Swapping side chains on a minibinder for a bacterial methyltransferase

The target is a class I SAM-dependent methyltransferase from Gammaproteobacteria.

Target sequence: MDANYYENEQNVANYIKFTPAHDGALLVDVLGEHLEQESSMLELGMGPGKDYKLLSERFRVTGSDFSRVFLERYRKHDSSADLLHLDARTLETDRTFDAIFSNKALIHMSRVELQKSFARQHALLNDQGLILHSFWYGAGESDFNDLTLVYHNENDLAEMLERSFDIVALERHAKMSEGDSVYVLARKK

Starting binder, the first parent: MDKKKLLPFVAELIDEIEDMIILIIYDMENGDSFDFDDDDDGEDNIKKLILIKITLIMLYDELSK

Predicted complex (target, then binder):
Amino acid sequence: MDANYYENEQNVANYIKFTPAHDGALLVDVLGEHLEQESSMLELGMGPGKDYKLLSERFRVTGSDFSRVFLERYRKHDSSADLLHLDARTLETDRTFDAIFSNKALIHMSRVELQKSFARQHALLNDQGLILHSFWYGAGESDFNDLTLVYHNENDLAEMLERSFDIVALERHAKMSEGDSVYVLARKK
Amino acid sequence: MDKKKLLPFVAELIDEIEDMIILIIYDMENGDSFDFDDDDDGEDNIKKLILIKITLIMLYDELSK
């Protein structure tokens, strides 16, 4: 057995083991300070369900994604999951929720699309309902190979939301490095 | 080019790789196979994706300097 090979496997395990904690735990904790257990919740852009699993430990979560592949694969993993095929830009559903959550699922939306999404989210929320969304921190946008990332900061999120929502929190946080992200927690007016 | 503008894209690629790994794990849990050549293809694909993930993490760290 080659010693360099074994060291490489240990290096691989170390990188996996020491990857920063999933930022979803912080966001779920923030939301839990303001919601009772078993509150109803919609997650936007759940992907393979990393945050859905954390949210489900505390809340009645409906997961959603535009990709039927993610939803079908998650149903195979957990056939009891409550899942909606849903476009986060338009939110075509008649269901209502106590909270709506996303972790960097809205980062490709133009600012106009995001404002429309927030208006739909407002309509889907029960009284006193909350939104919590995390974005990459910054200003403007970047394009790479037809993929656009739209950055957000505290000021632009407040401006988008303050007419329809009361801002509860607007804070920088870490995904990969300190301060690279921002979340907004806001309550339906 | 400002190298630090690449950081969010590299982070998004890391998440995409993690998502792919998770989807393969779900397929393996159900005994699903991808194709006719389905012996240990899932495990081999996970090993390749882990290597890509580690490489992207190292790239992120280098770009952050």

All structures and effects on binding described here are computer predictions, not measurements.

What happens with F9M and I22L, when the binder's F9 rests against target residues S142, D143, F144, L147 and L149, and its I22 against P48 and K50? The variant gives a predicted loss, so the parent stays. L22 keeps the old contacts, but M9 reaches only S142, suggesting that a flexible chain fills this patch less well than a ring.

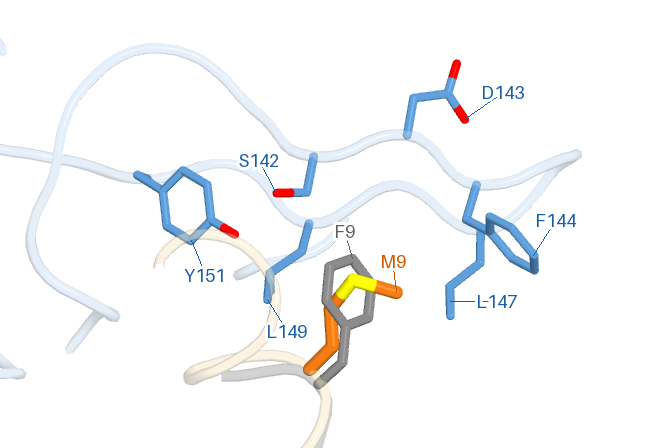
F9M near target S142, F144 and L149, with the old side chain gray, the new one orange and target residues blue. Only one of the repeated predictions is pictured each time, with dashes for its possible hydrogen bonds; the description keeps to bonds found in a majority of the models.

How about F9H, with L13F away from the interface and Y26Q at a tyrosine that hydrogen-bonds to the target's P48 backbone and lies against R73, Y74 and H77? Predicted binding is about level, and the parent stays. H9 retains most of the phenylalanine's packing and adds hydrogen bonding to target S142. F13 makes no steady contact, while Q26 keeps the backbone bond but gives up the packing. Benefit and cost may cancel.

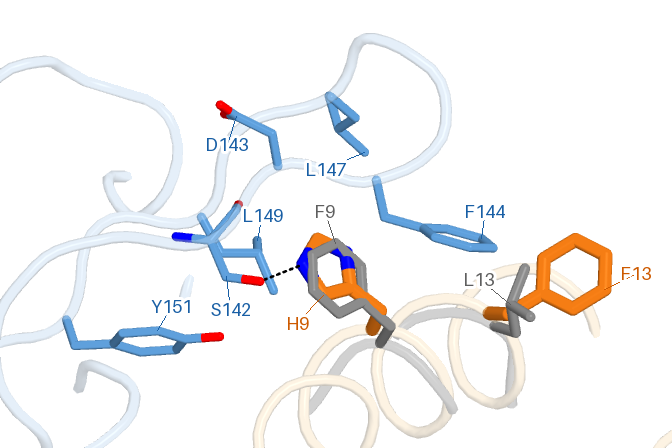
F9H and L13F, with target S142, D143, F144 and L149.

Can E12D and I22R replace a glutamate that hydrogen-bonds to the target's W136 and touches I107, and an isoleucine lying on its P48 and K50? The predicted loss is large, and no reliable bound arrangement emerges. Aspartate may be too short to reach W136, and arginine may be repelled by K50; either could be responsible.

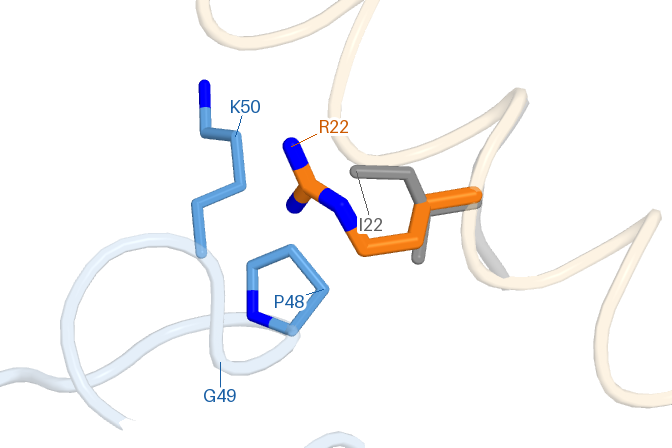
I22R laid onto the parent's pose, beside target P48, G49 and K50.

What if F9H, on the target's S142 to L149 patch, is paired with M28I, at a residue without steady target contact? This brings a predicted gain, and the variant becomes the parent. H9 hydrogen-bonds to target S142 while packing against F144 and L149, and the binder's K5 gains a backbone hydrogen bond to Y151. I28 stays off the target. A ring that can also hydrogen-bond plausibly suits this partly polar patch, though the swaps are not separated.

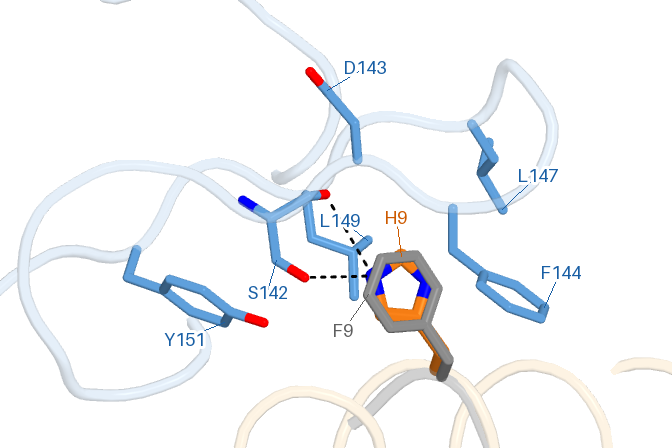
F9H among target S142, F144, L149 and Y151.

How does the binder take A11I, I57K and Y60L, given that A11 touches target W136, I57 has no steady partner, and Y60 packs against M176 and hydrogen-bonds to S177? A predicted loss follows. I11 extends to target K175 and M176, and K57 remains unengaged. L60 still meets M176 but has no hydroxyl for S177, a loss that may outweigh the added packing.

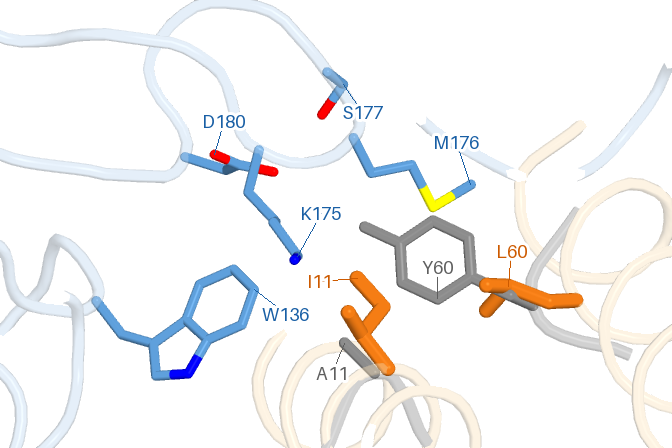
A11I and Y60L near target W136, K175, M176 and S177.

What do Y26F and I54Y do, removing the hydroxyl that bonds to the target's P48 backbone and enlarging a residue on its Y15? The prediction hardly moves, so neither is kept. F26 loses P48 but still lies against target R73, Y74 and H77, while Y54 only grazes Y15. The hydroxyl at 26 seems dispensable when the ring remains.

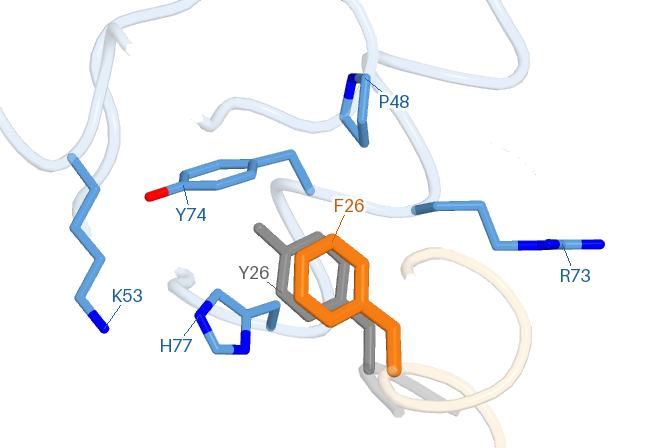
Y26F with target P48, R73, Y74 and H77.

What comes of A11E, beside the target's W136, together with D19H, against its P48 and F70? The result is a large predicted loss, with no dependable placement of the binder. Glutamate may be too big or too charged for the spot by W136. Histidine also removes a negative charge near target K50, which formed a salt bridge with D19 in the starting design.

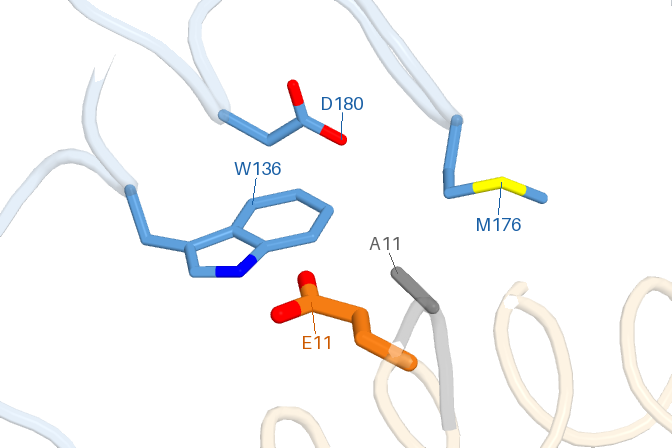
A11E near target W136, M176 and D180.

What about E29H and I54F, where E29 hydrogen-bonds to the target's H77 and I54 touches its Y15? This variant suffers a large predicted loss. Neither new residue holds a steady contact, and the binder's K5 loses its bond to Y151 while its Y26 slips off R73. Since tyrosine at 54 was tolerated, the missing bond to H77 is the likelier cause.

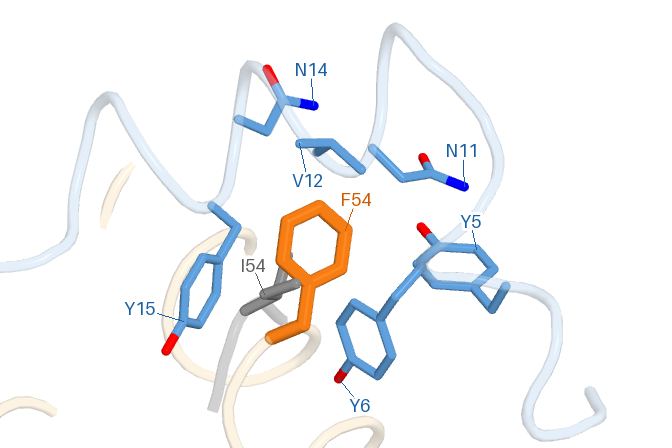
I54F near target Y6, V12 and Y15.

How do K5V, E18Q and I50V fare, when K5 meets target S142 and Y151, E18 forms a salt bridge with target K50, and I50 touches target Y15? Predicted binding is essentially unchanged, and the parent stays. V5 only brushes its neighbours, Q18 loses the bridge, and V50 keeps Y15. The weakened contacts appear to contribute little.

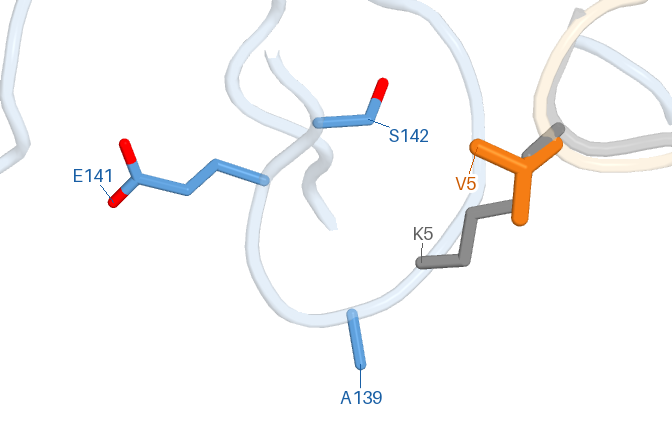
K5V beside target A139, E141 and S142.

What if E12D, at the residue meeting target I107, W136 and L149, comes with E29Q, at the one bonded to H77? The predicted loss is large, and the binder finds no convincing position. Both variants with D12 behave this way, suggesting that glutamate's reach matters. Both swaps at 29 also accompany large losses, however, so the blame cannot be assigned.

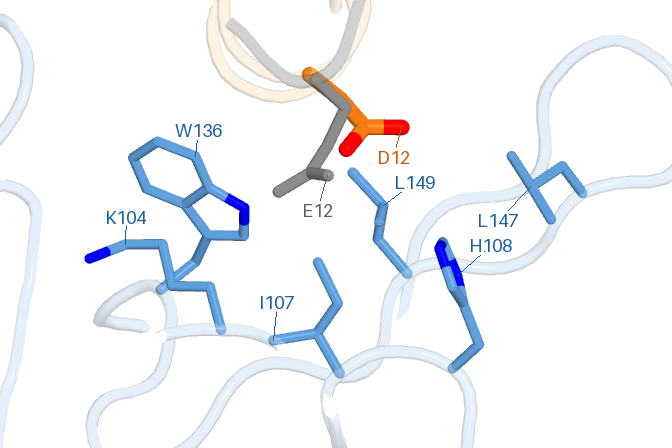
E12D with target K104, I107, W136 and L149.

What follows from P8A, F34Y and I54E, with P8 against the target's W136 and Y151, F34 in a loop without steady contact, and I54 on its Y15? There is a predicted gain, and all three swaps pass into the new parent. A8 keeps the proline's partners, while Y34 and E54 make no steady contact. Elsewhere, the binder's M1 takes over from its L6 on target F144, and its I25 reaches V12. Alanine may make a more regular helix than proline and let it settle better, but no swap is tested alone.

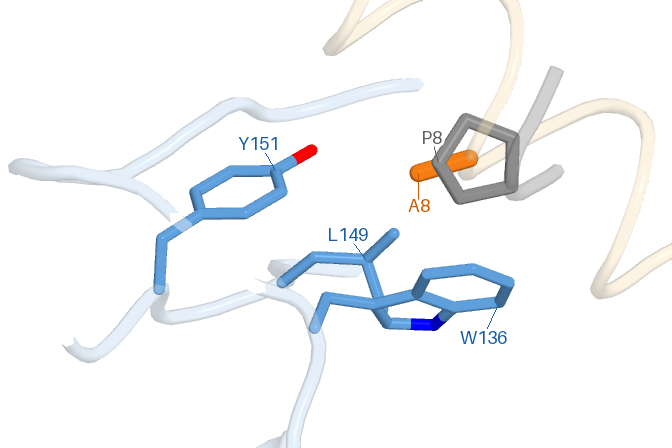
P8A against target W136, L149 and Y151.

What is the effect of K5E and Y60N, now that K5 hydrogen-bonds to the backbone of target A139 and E141, and Y60 still bonds to S177? Together they produce a predicted loss. E5 keeps its packing on target S142 and Y151 but cannot donate hydrogen bonds as lysine does. N60 touches M176 yet misses S177. Because valine at 5 was tolerated in the previous parent, the new negative charge or the lost tyrosine may matter more than the lost lysine.

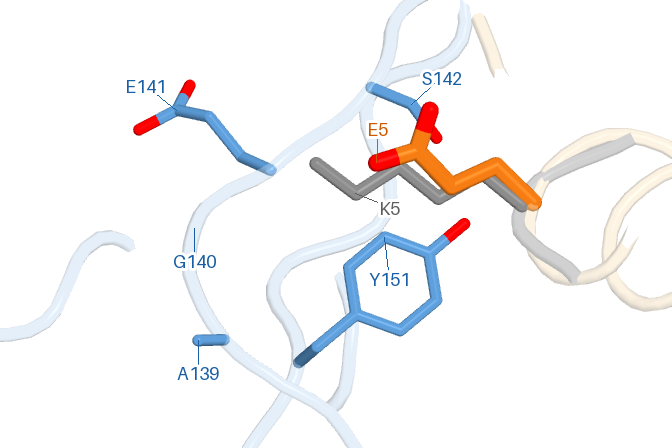
K5E near target A139, E141, S142 and Y151.

Where do M1E, D19W and Y60F lead, with M1 on the target's S142 and F144, D19 on its P48 and F70, and Y60 on its M176 and S177? They lead to a large predicted loss. E1 leaves the target, W19 keeps the same neighbours, and F60 holds M176 without bonding to S177. Each could contribute: both rings tried at 19 accompany large losses, and every replacement of Y60 accompanies a loss.

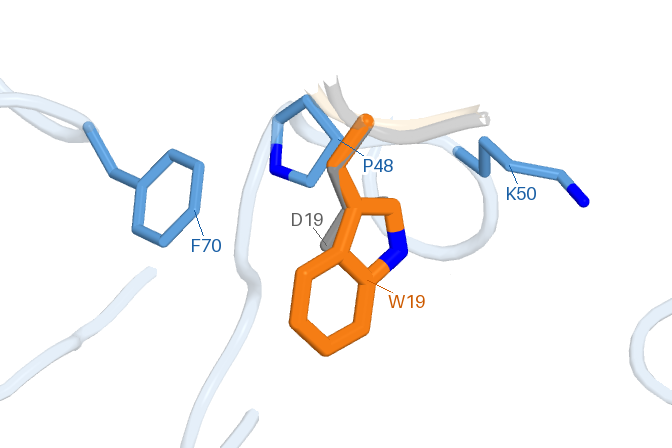
D19W with target P48, K50 and F70.

What do I14V and E43Q change, when I14 just grazes the target's M176 and E43 touches its E7, close to the like-charged E9? The predicted effect is negligible, and the parent stays. V14 loses contact and Q43 shifts to target N8. Removing the apparent repulsion brings no evident benefit, perhaps because it lies at the edge of the interface.

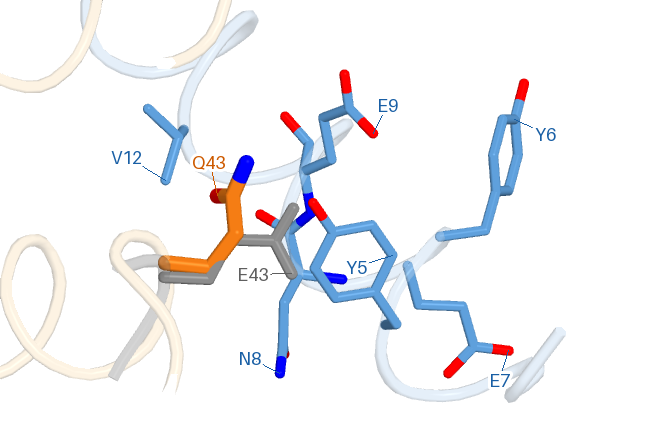
E43Q near target E7, N8 and E9.

And how about E16A, at a residue with no steady partner, plus E43H, at the glutamate by target E7 and E9? Predicted binding stays much the same, so neither is kept. Neither new residue contacts the target steadily, and the binder's I25 lets go of V12. Both swapped positions seem tolerant.

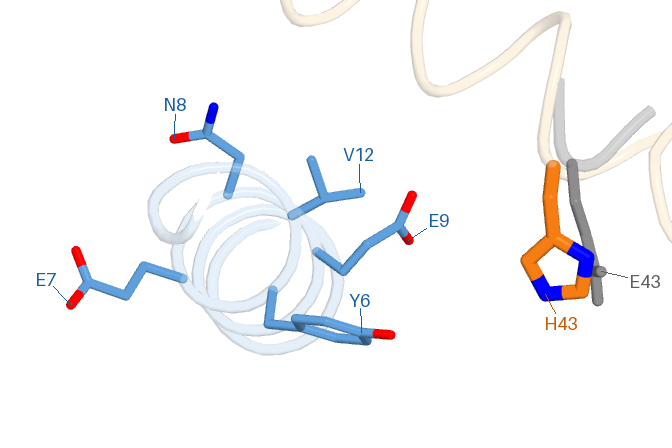
E43H near target Y6, E7, N8 and E9.

The best design carries P8A, F9H, M28I, F34Y and I54E, and shows a large predicted gain over the start, with a confidently modelled interface.

Final binder: MDKKKLLAHVAELIDEIEDMIILIIYDIENGDSYDFDDDDDGEDNIKKLILIKETLIMLYDELSK

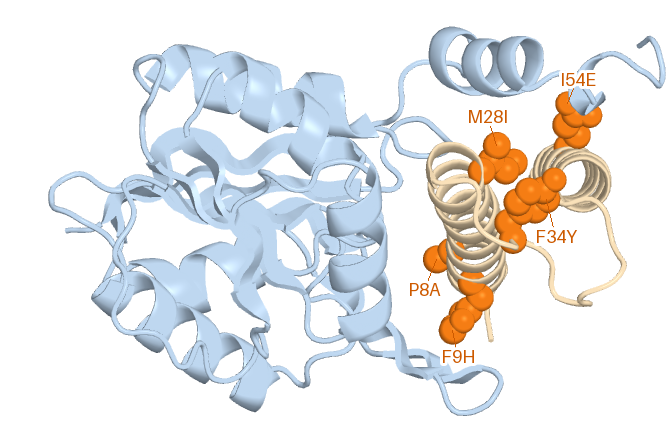
The final complex, with the target pale blue, the binder pale orange and side chains that differ from the start as orange spheres.

The predictions favor a binder whose first helix carries most of the interface. At one end, they favor small residues at 8 and 11 against target W136, histidine at 9 to pack on F144 and L149 while bonding to S142, and a full-length glutamate at 12 to reach W136. Further along, the favored design has aspartate at 19 and a hydrophobic residue at 22 by target P48, an aromatic ring at 26 against R73, Y74 and H77, and glutamate at 29 for H77. Its D15, D27 and D32 pair with target K175, R73 and K76, though these salt bridges go untested. On the second helix, tyrosine is favored at 60, where it meets both M176 and S177 of the target.

Binder positions 14, 16, 18, 43 and 50 appear more forgiving. The predictions argue against shortening E12, putting rings at 19 or arginine at 22, enlarging A11, and replacing E29 or Y60. Because the swaps always come in groups, each of these preferences remains an inference.